# Side-chain chemistry at an antibody interface with mouse cystatin-A

An antibody approaching this site on mouse cystatin-A, a cysteine protease inhibitor, meets a helix and neighbouring strands where glutamates lie among leucines and aromatic rings. The chemical problem is to cover nonpolar surface while compensating charged groups for the water they lose.

The target sequence is: MIPGGLTEARPATAEVQEIADRVKAQLEEETNEKYEIFKAVEYKTQVVAGVNYFIKMDVGGGCFTHIKVFKDLSGKNNLELTGYQTNKTEDDELTYF

The starting antibody Fv is: VH: QVQLVQSGAEVKKPGSSVKVSCKASGGRSSIRNLHWVRQAPGQGLEWMGEIRTLLDRVDYNQRFKGRVTITADESTSTAYMELSSLRSEDTAVYYCARLILGQGSAGLPIWGQGTLVTVSS VL: DIVMTQTPLSLSVTPGQPASISCRSSQSVVDGYGITYLHWYLQKPGQSPQLLIYEASNRYSGVPDRFSGSGSGTDFTLKISRVEAEDVGVYYCMQNLQLPITFGQGTKLEIK

In silico complex, binder last:
Amino acid sequence: MIPGGLTEARPATAEVQEIADRVKAQLEEETNEKYEIFKAVEYKTQVVAGVNYFIKMDVGGGCFTHIKVFKDLSGKNNLELTGYQTNKTEDDELTYF
Amino acid sequence: QVQLVQSGAEVKKPGSSVKVSCKASGGRSSIRNLHWVRQAPGQGLEWMGEIRTLLDRVDYNQRFKGRVTITADESTSTAYMELSSLRSEDTAVYYCARLILGQGSAGLPIWGQGTLVTVSS
Amino acid sequence: DIVMTQTPLSLSVTPGQPASISCRSSQSVVDGYGITYLHWYLQKPGQSPQLLIYEASNRYSGVPDRFSGSGSGTDFTLKISRVEAEDVGVYYCMQNLQLPITFGQGTKLEIK
């Protein structure tokens, strides 16, 4: 049993890719990058007053970026990028951050 | 680099209201997450609230419940804090501060220059 | 509310000497996954606060390496290895683990 509700890592789904795509512009603004490759490879979730998604993104060139996305409980399903970690490798494990 | 530029100093009478603006500028300057913090003369820092525009959400410090309204206009990249029913103890410098996500979750790295609000008879 | 308590409230330091400032929280500011929501700021005379250290021990961009942070749980320390004239001001710790965000009372650092 995982304390605090953070799940084990799972392969990214089309739904997770959609979540990533909806915050791509937010991430590009924060990092001042333009990602030509932006593929979700795996993710974890945490249930709070909404859902936190922790997503491992393949951004090309052997580089990975981990992103944290909050999805609120509202019927609007608003998404907010709330954290990120650049310069990750494929072998870097998704962690809570 | 994103900068936060606040409106100028104000002198107000007790019982009135003040509305302080905070404009984000310098490149890609959306508001997104913005905090308001005040500092009375010779005193420490007091958090007033946070607006998260992408979530359509504002969280207030309960000490100000009913007197503080925080809004933002993303089309002008400007946030506002309005404090009503002013009292002399509301005399303070009011700061806006922005979260930058960075590597990991950082604190509040970007602050406006501050706006002095003086409440006197 | 999480109460943040700084000691000392005032320091007078000879230039070139070390300084140490303590911050204690009324409850843990570390979440269940080990992230520390404790940050340090310097407010120089007449200026806005500036971020020095985030998440207890990480220096913010452009902060000199003479500044370091340490601690865990409820007890945190900011150290300046060799104080310089430009380091004068008021130092604040801040927690953002839970709302309301709260600051320590401040520690005024002066050169003697």

Antibody residues are marked HC (heavy chain) or LC (light chain), unmarked residues belong to the target, and numbering is sequential along each chain. All structures are predicted, and the verdicts on binding are computed from them rather than measured. Each variant is compared with its parent sequence, the best design up to that point.

## HC V58→T

HC V58, in CDR-H2, makes no lasting contact with the target. The variant is expected to bind about as well as the parent sequence, which is retained. Threonine also stays clear of the target, which probably explains the indifference.

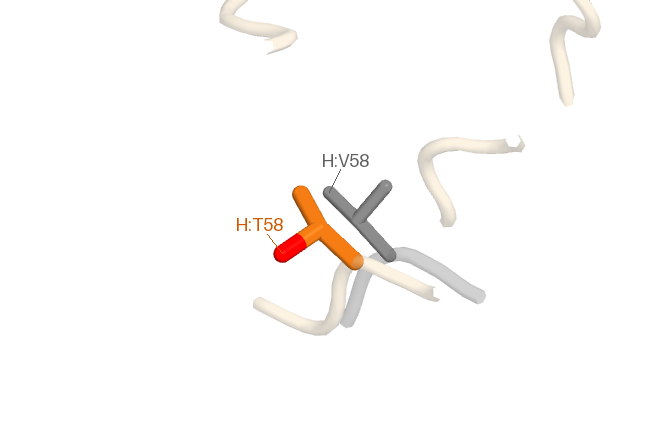
HC V58→T has no target residue near enough to draw; close-ups show old side chains in gray, new ones in orange and target residues in blue. Only one of the repeated predictions is pictured each time, with dashes for its possible hydrogen bonds; the text goes by what most predictions agree on, which may be fewer bonds.

## HC R28→N and HC L54→H

In CDR-H1, HC R28 rests against E29 and hydrogen-bonds to N32, while HC L54 in CDR-H2 touches Q26 and E80. A much weaker binder is expected, and neither mutation is kept. The antibody cannot be placed reliably, so contacts offer no explanation.

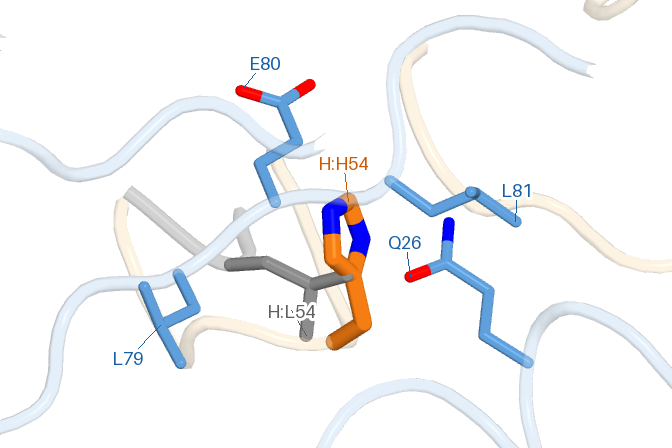
HC L54→H is shown with Q26, L79, E80 and L81.

## HC L54→S

Serine replaces the same leucine beside Q26 and E80. This variant is expected to be a stronger binder and becomes the parent sequence. HC S54 touches only E80, while HC R28 gains packing and a hydrogen bond to the backbone at E30. A small polar residue may fit these polar neighbours better.

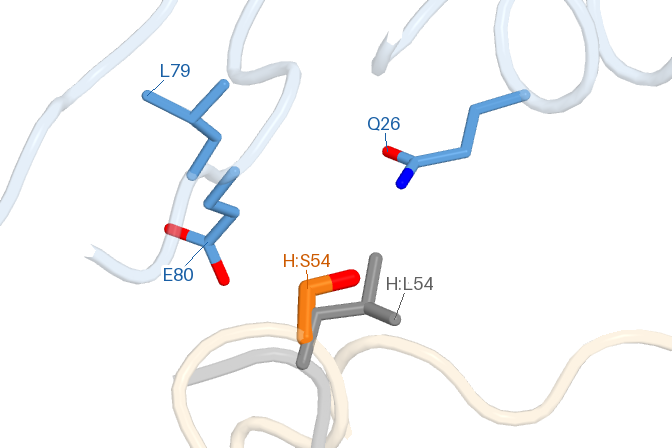
HC L54→S is shown with Q26, L79 and E80.

## HC R32→Y, HC N33→R and LC N96→D

In CDR-H1, HC R32 touches Q26 and forms a salt bridge with E29. Neither HC N33 nor LC N96, in CDR-L3, has a steady target partner. The prediction is a stronger binder, and all three mutations carry forward.

HC Y32 lies against E80 and hydrogen-bonds to the L81 backbone, HC R33 forms a salt bridge with E80, and LC D96 remains unengaged. Better attachment to this strand is a plausible cause, although no mutation is isolated.

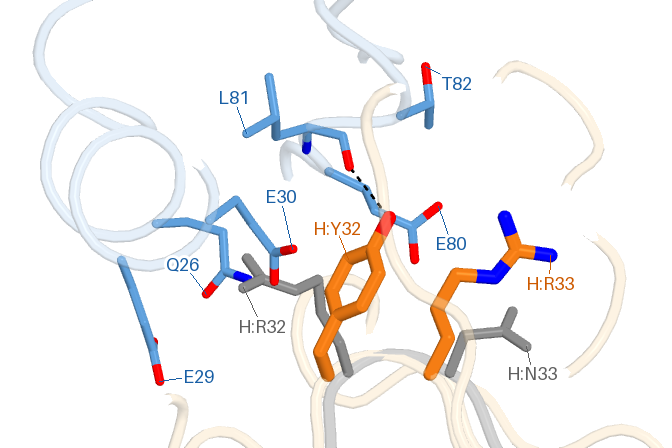
HC R32→Y and HC N33→R appear with Q26, E29, E30, E80, L81 and T82.

## HC L99→T and HC I100→L

Within CDR-H3, HC L99 has no persistent target contact and HC I100 only grazes E30. The pair is expected to give a stronger binder and joins the parent sequence. Neither new residue engages the target steadily, but HC Y32 gains packing against L81 and HC R28 loses a hydrogen bond to the E29 backbone. The benefit may be indirect, perhaps through loop shape.

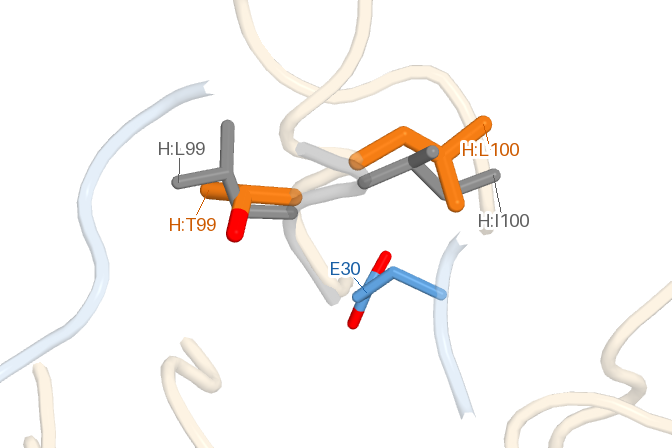
HC L99→T and HC I100→L appear with E30.

## HC S30→E and HC L101→Q

HC S30 in CDR-H1 hydrogen-bonds to E29, and HC L101 in CDR-H3 nestles among E30, L81, T82 and Y84. Expected to be a much weaker binder, the variant is discarded.

HC E30 keeps only its backbone bond to E29, and HC R28 loses its salt bridge to E30, though it gains one to E28. HC Q101 hydrogen-bonds to T82 and Y84 but leaves E30 and L81. Added negative charge and lost nonpolar packing may both contribute.

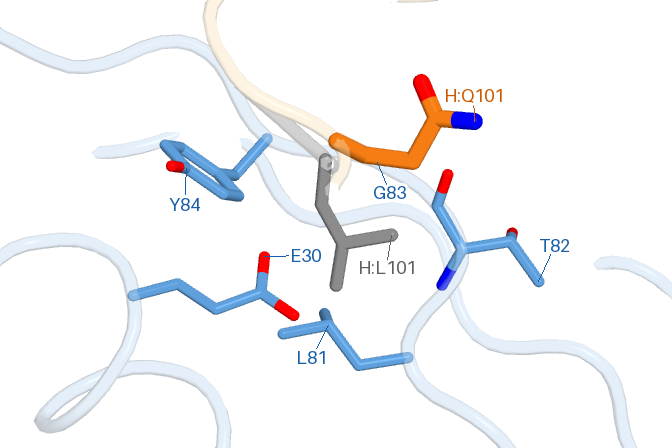
HC L101→Q is shown with E30, L81, T82, G83 and Y84.

## HC G27→T, HC R28→N and HC S30→N

HC G27 brushes E29, HC R28 forms a salt bridge with E30, and HC S30 hydrogen-bonds to E29. Predicted binding is essentially unchanged, so the parent sequence stands. HC T27 has no steady contact, both asparagines hydrogen-bond to E30, and HC Y32 trades its bond to L81 for one to E29. Neutral hydrogen bonds may offset the lost interactions.

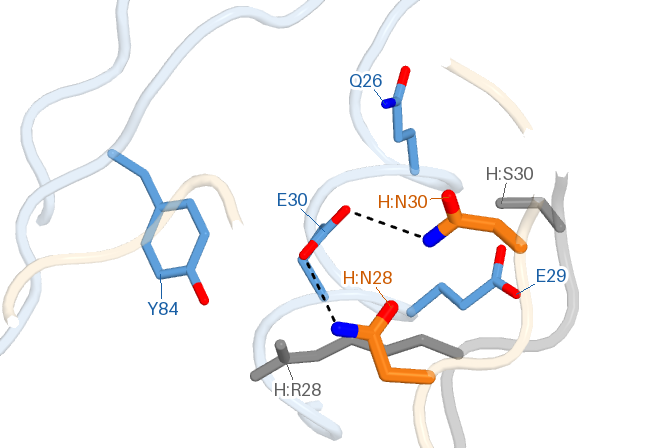
HC R28→N and HC S30→N appear with Q26, E29, E30 and Y84.

## HC Y32→E, HC L55→Y and LC G32→W

HC Y32 touches Q26, E80 and L81, and HC L55 in CDR-H2 lies against F70, N78, L79 and E80. LC G32 in CDR-L1 has no regular partner. This combination is expected to be a far weaker binder and is dropped. No dependable binding geometry emerges, so repulsion near E80 and crowding by the larger rings remain conjectures.

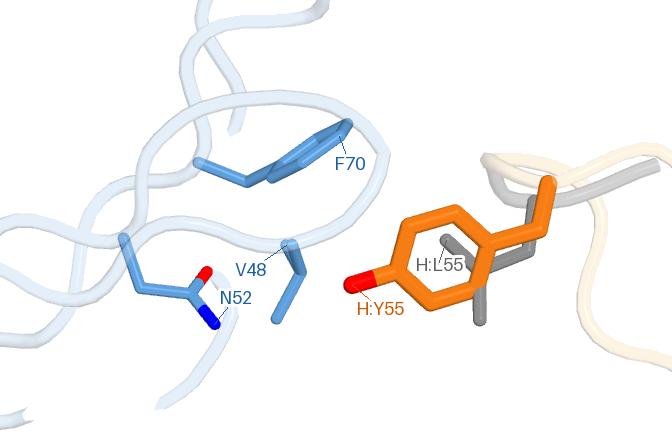
HC L55→Y appears with V48, N52 and F70, with the old binder superimposed on the new pose.

## HC Y32→R and HC L55→N

Arginine replaces the tyrosine bonded to the L81 backbone, and asparagine replaces the leucine against F70. The expected result is a much weaker binder, leaving the parent sequence in place. The modelled pose is too uncertain to assign contacts, though losing nonpolar packing at either position could be costly.

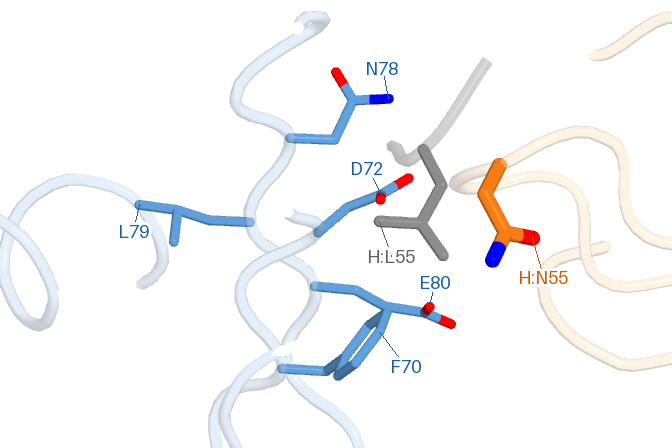
HC L55→N is shown with F70, D72, N78, L79 and E80.

## HC L55→D, HC R98→N and HC L101→H

HC L55 covers F70 and L79, HC R98 in CDR-H3 pairs with the charge of E30, and HC L101 contacts L81 and Y84. Together the mutations are expected to make a far weaker binder, and none is kept. No trustworthy pose is available to apportion the loss between the leucines and the salt bridge.

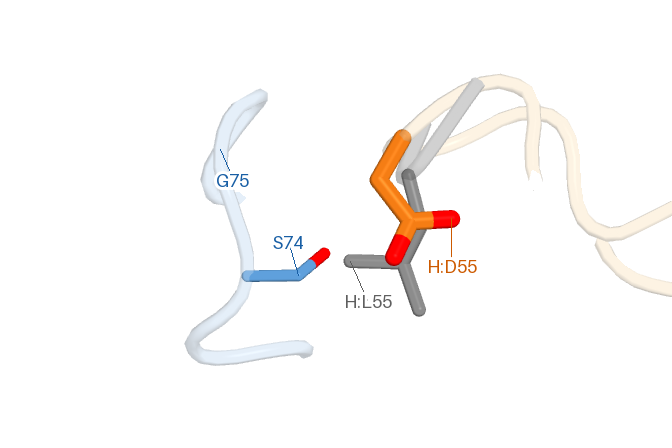
HC L55→D appears with S74 and G75, with the old binder overlaid on the new pose.

## HC Y32→R and HC R33→N

HC Y32, against Q26, E80 and L81, and HC R33, salt-bridged to E80, revert to their starting identities. A weaker binder is expected, and the reversion is rejected. HC R32 touches Q26 and pairs with E30, while HC N33 scarcely reaches E80. Since LC D96 is still present, the tyrosine and arginine pair appears valuable in itself.

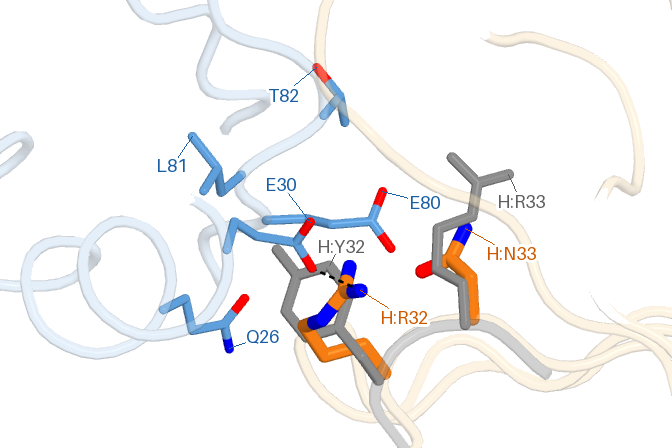
HC Y32→R and HC R33→N appear with Q26, E30, E80, L81 and T82.

## HC Y32→R, HC S54→L and HC L101→Q

In the parent sequence, HC Y32 and HC S54 both touch E80, and HC L101 spans E30, L81, T82 and Y84. The variant is expected to be a weaker binder and is set aside.

HC R32 bridges to E29 and E30, HC L54 touches Q26 and E80, and HC Q101 bonds to the strand backbone, but HC R33 loses its E80 salt bridge. The new polar contacts apparently fail to repay what is lost.

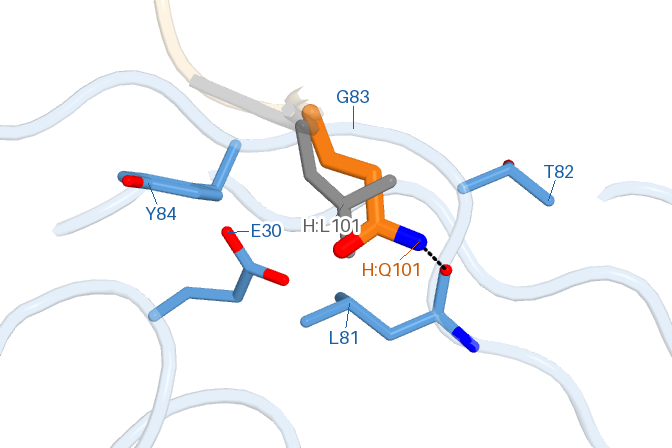
HC L101→Q is drawn beside E30, L81, T82, G83 and Y84.

## HC G27→K and LC D31→V

HC G27 lies at the fringe of E29, and LC D31 in CDR-L1 hydrogen-bonds to Y96. The models point to a weaker binder, so neither mutation carries forward. HC K27 merely grazes N32, LC V31 has no steady partner, and HC Y32 loses packing against L81. The missing Y96 bond is one possible cause.

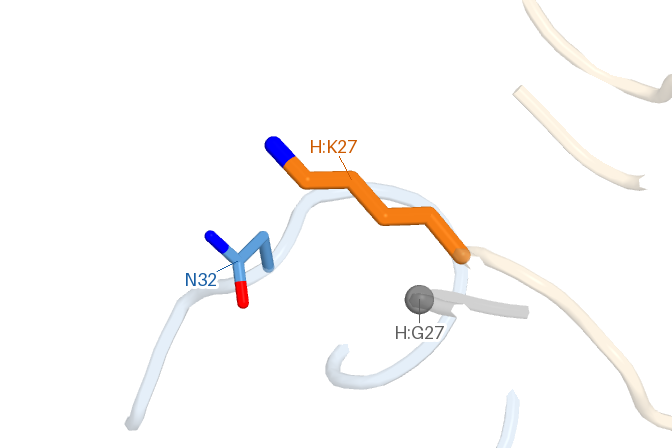
HC G27→K is shown with N32.

## HC S30→E and HC L34→I

HC S30 bonds to E29 through both backbone and side chain, whereas HC L34 has no stable target contact. This variant is expected to be a weaker binder and is not adopted. HC I34 stays out of contact, HC E30 sits near the like charges of E29 and E30, and HC R28 loses its salt bridge. Repulsion would fit both variants carrying this glutamate.

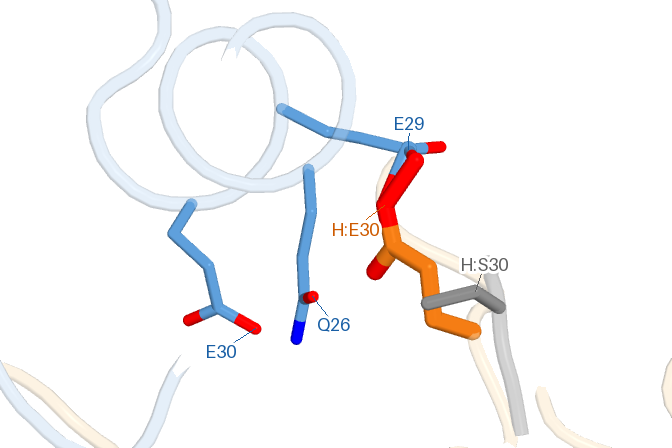
HC S30→E is shown with Q26, E29 and E30.

## HC R28→D

HC R28 engages E30 through packing, a salt bridge and a hydrogen bond to its backbone. With aspartate, a weaker binder is expected, and arginine stays. HC D28 lies close to E29 and E30, while HC S29 and HC S30 lose their bonds to E29. This single mutation suggests that negative charge unsettles the loop's hold on the helix.

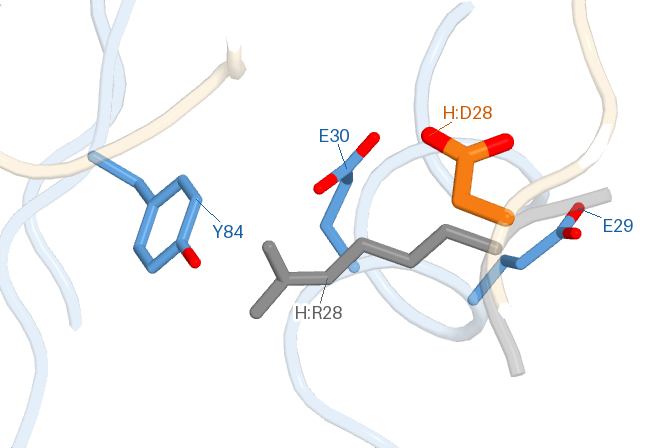
HC R28→D is shown with E29, E30 and Y84.

## HC L101→Q and LC I35→L

HC L101 sits among E30, L81, T82 and Y84, and LC I35 in CDR-L1 leans on Y96. The pair is expected to yield a weaker binder, and the parent sequence is retained. HC Q101 touches only T82, whereas LC L35 keeps Y96 and adds F97. Losing the HC leucine is the likelier cause, although that mutation is never tested alone.

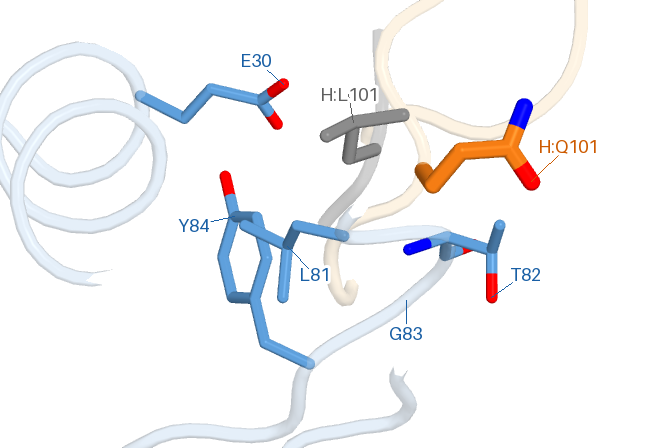
HC L101→Q appears with E30, L81, T82, G83 and Y84.

## The resulting design and the preferences of the site

The best design overall combines HC R32→Y, HC N33→R, HC L54→S, HC L99→T, HC I100→L and LC N96→D. It is expected to be a much stronger binder than the starting antibody, with moderate confidence in the modelled interface.

Its sequence is: VH: QVQLVQSGAEVKKPGSSVKVSCKASGGRSSIYRLHWVRQAPGQGLEWMGEIRTSLDRVDYNQRFKGRVTITADESTSTAYMELSSLRSEDTAVYYCARTLLGQGSAGLPIWGQGTLVTVSS VL: DIVMTQTPLSLSVTPGQPASISCRSSQSVVDGYGITYLHWYLQKPGQSPQLLIYEASNRYSGVPDRFSGSGSGTDFTLKISRVEAEDVGVYYCMQDLQLPITFGQGTKLEIK

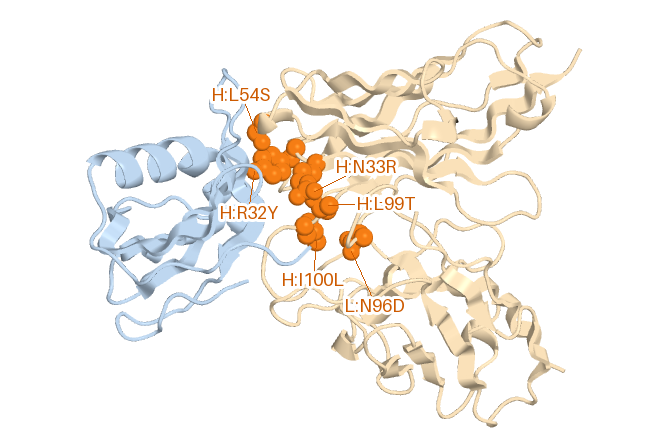
The final complex shows the target in pale blue and the binder in pale orange, with side chains that differ from the start as orange spheres.

The predictions favor positive charges and neutral hydrogen-bond donors opposite the glutamates. HC R28 and HC R98 pair with E30, HC R33 and HC R52 pair with E80, and HC S29 and HC S30 bond to E29. Asparagines at HC positions 28 and 30 are tolerated in one combination. Near E80, the models prefer a small serine at HC position 54, and HC Y32 alongside HC R33.

Nonpolar packing comes from HC L55 against F70 and L79, and from HC L101 against L81 and Y84, while LC D31, LC Y33 and LC I35 surround Y96. Every variant replacing either HC leucine or LC D31 is predicted to bind more weakly, though each includes other mutations. On this evidence, the predictions favor keeping those leucines and a hydrogen-bond partner for Y96, and avoiding acidic side chains at HC positions 28 and 30, where they face the acidic helix.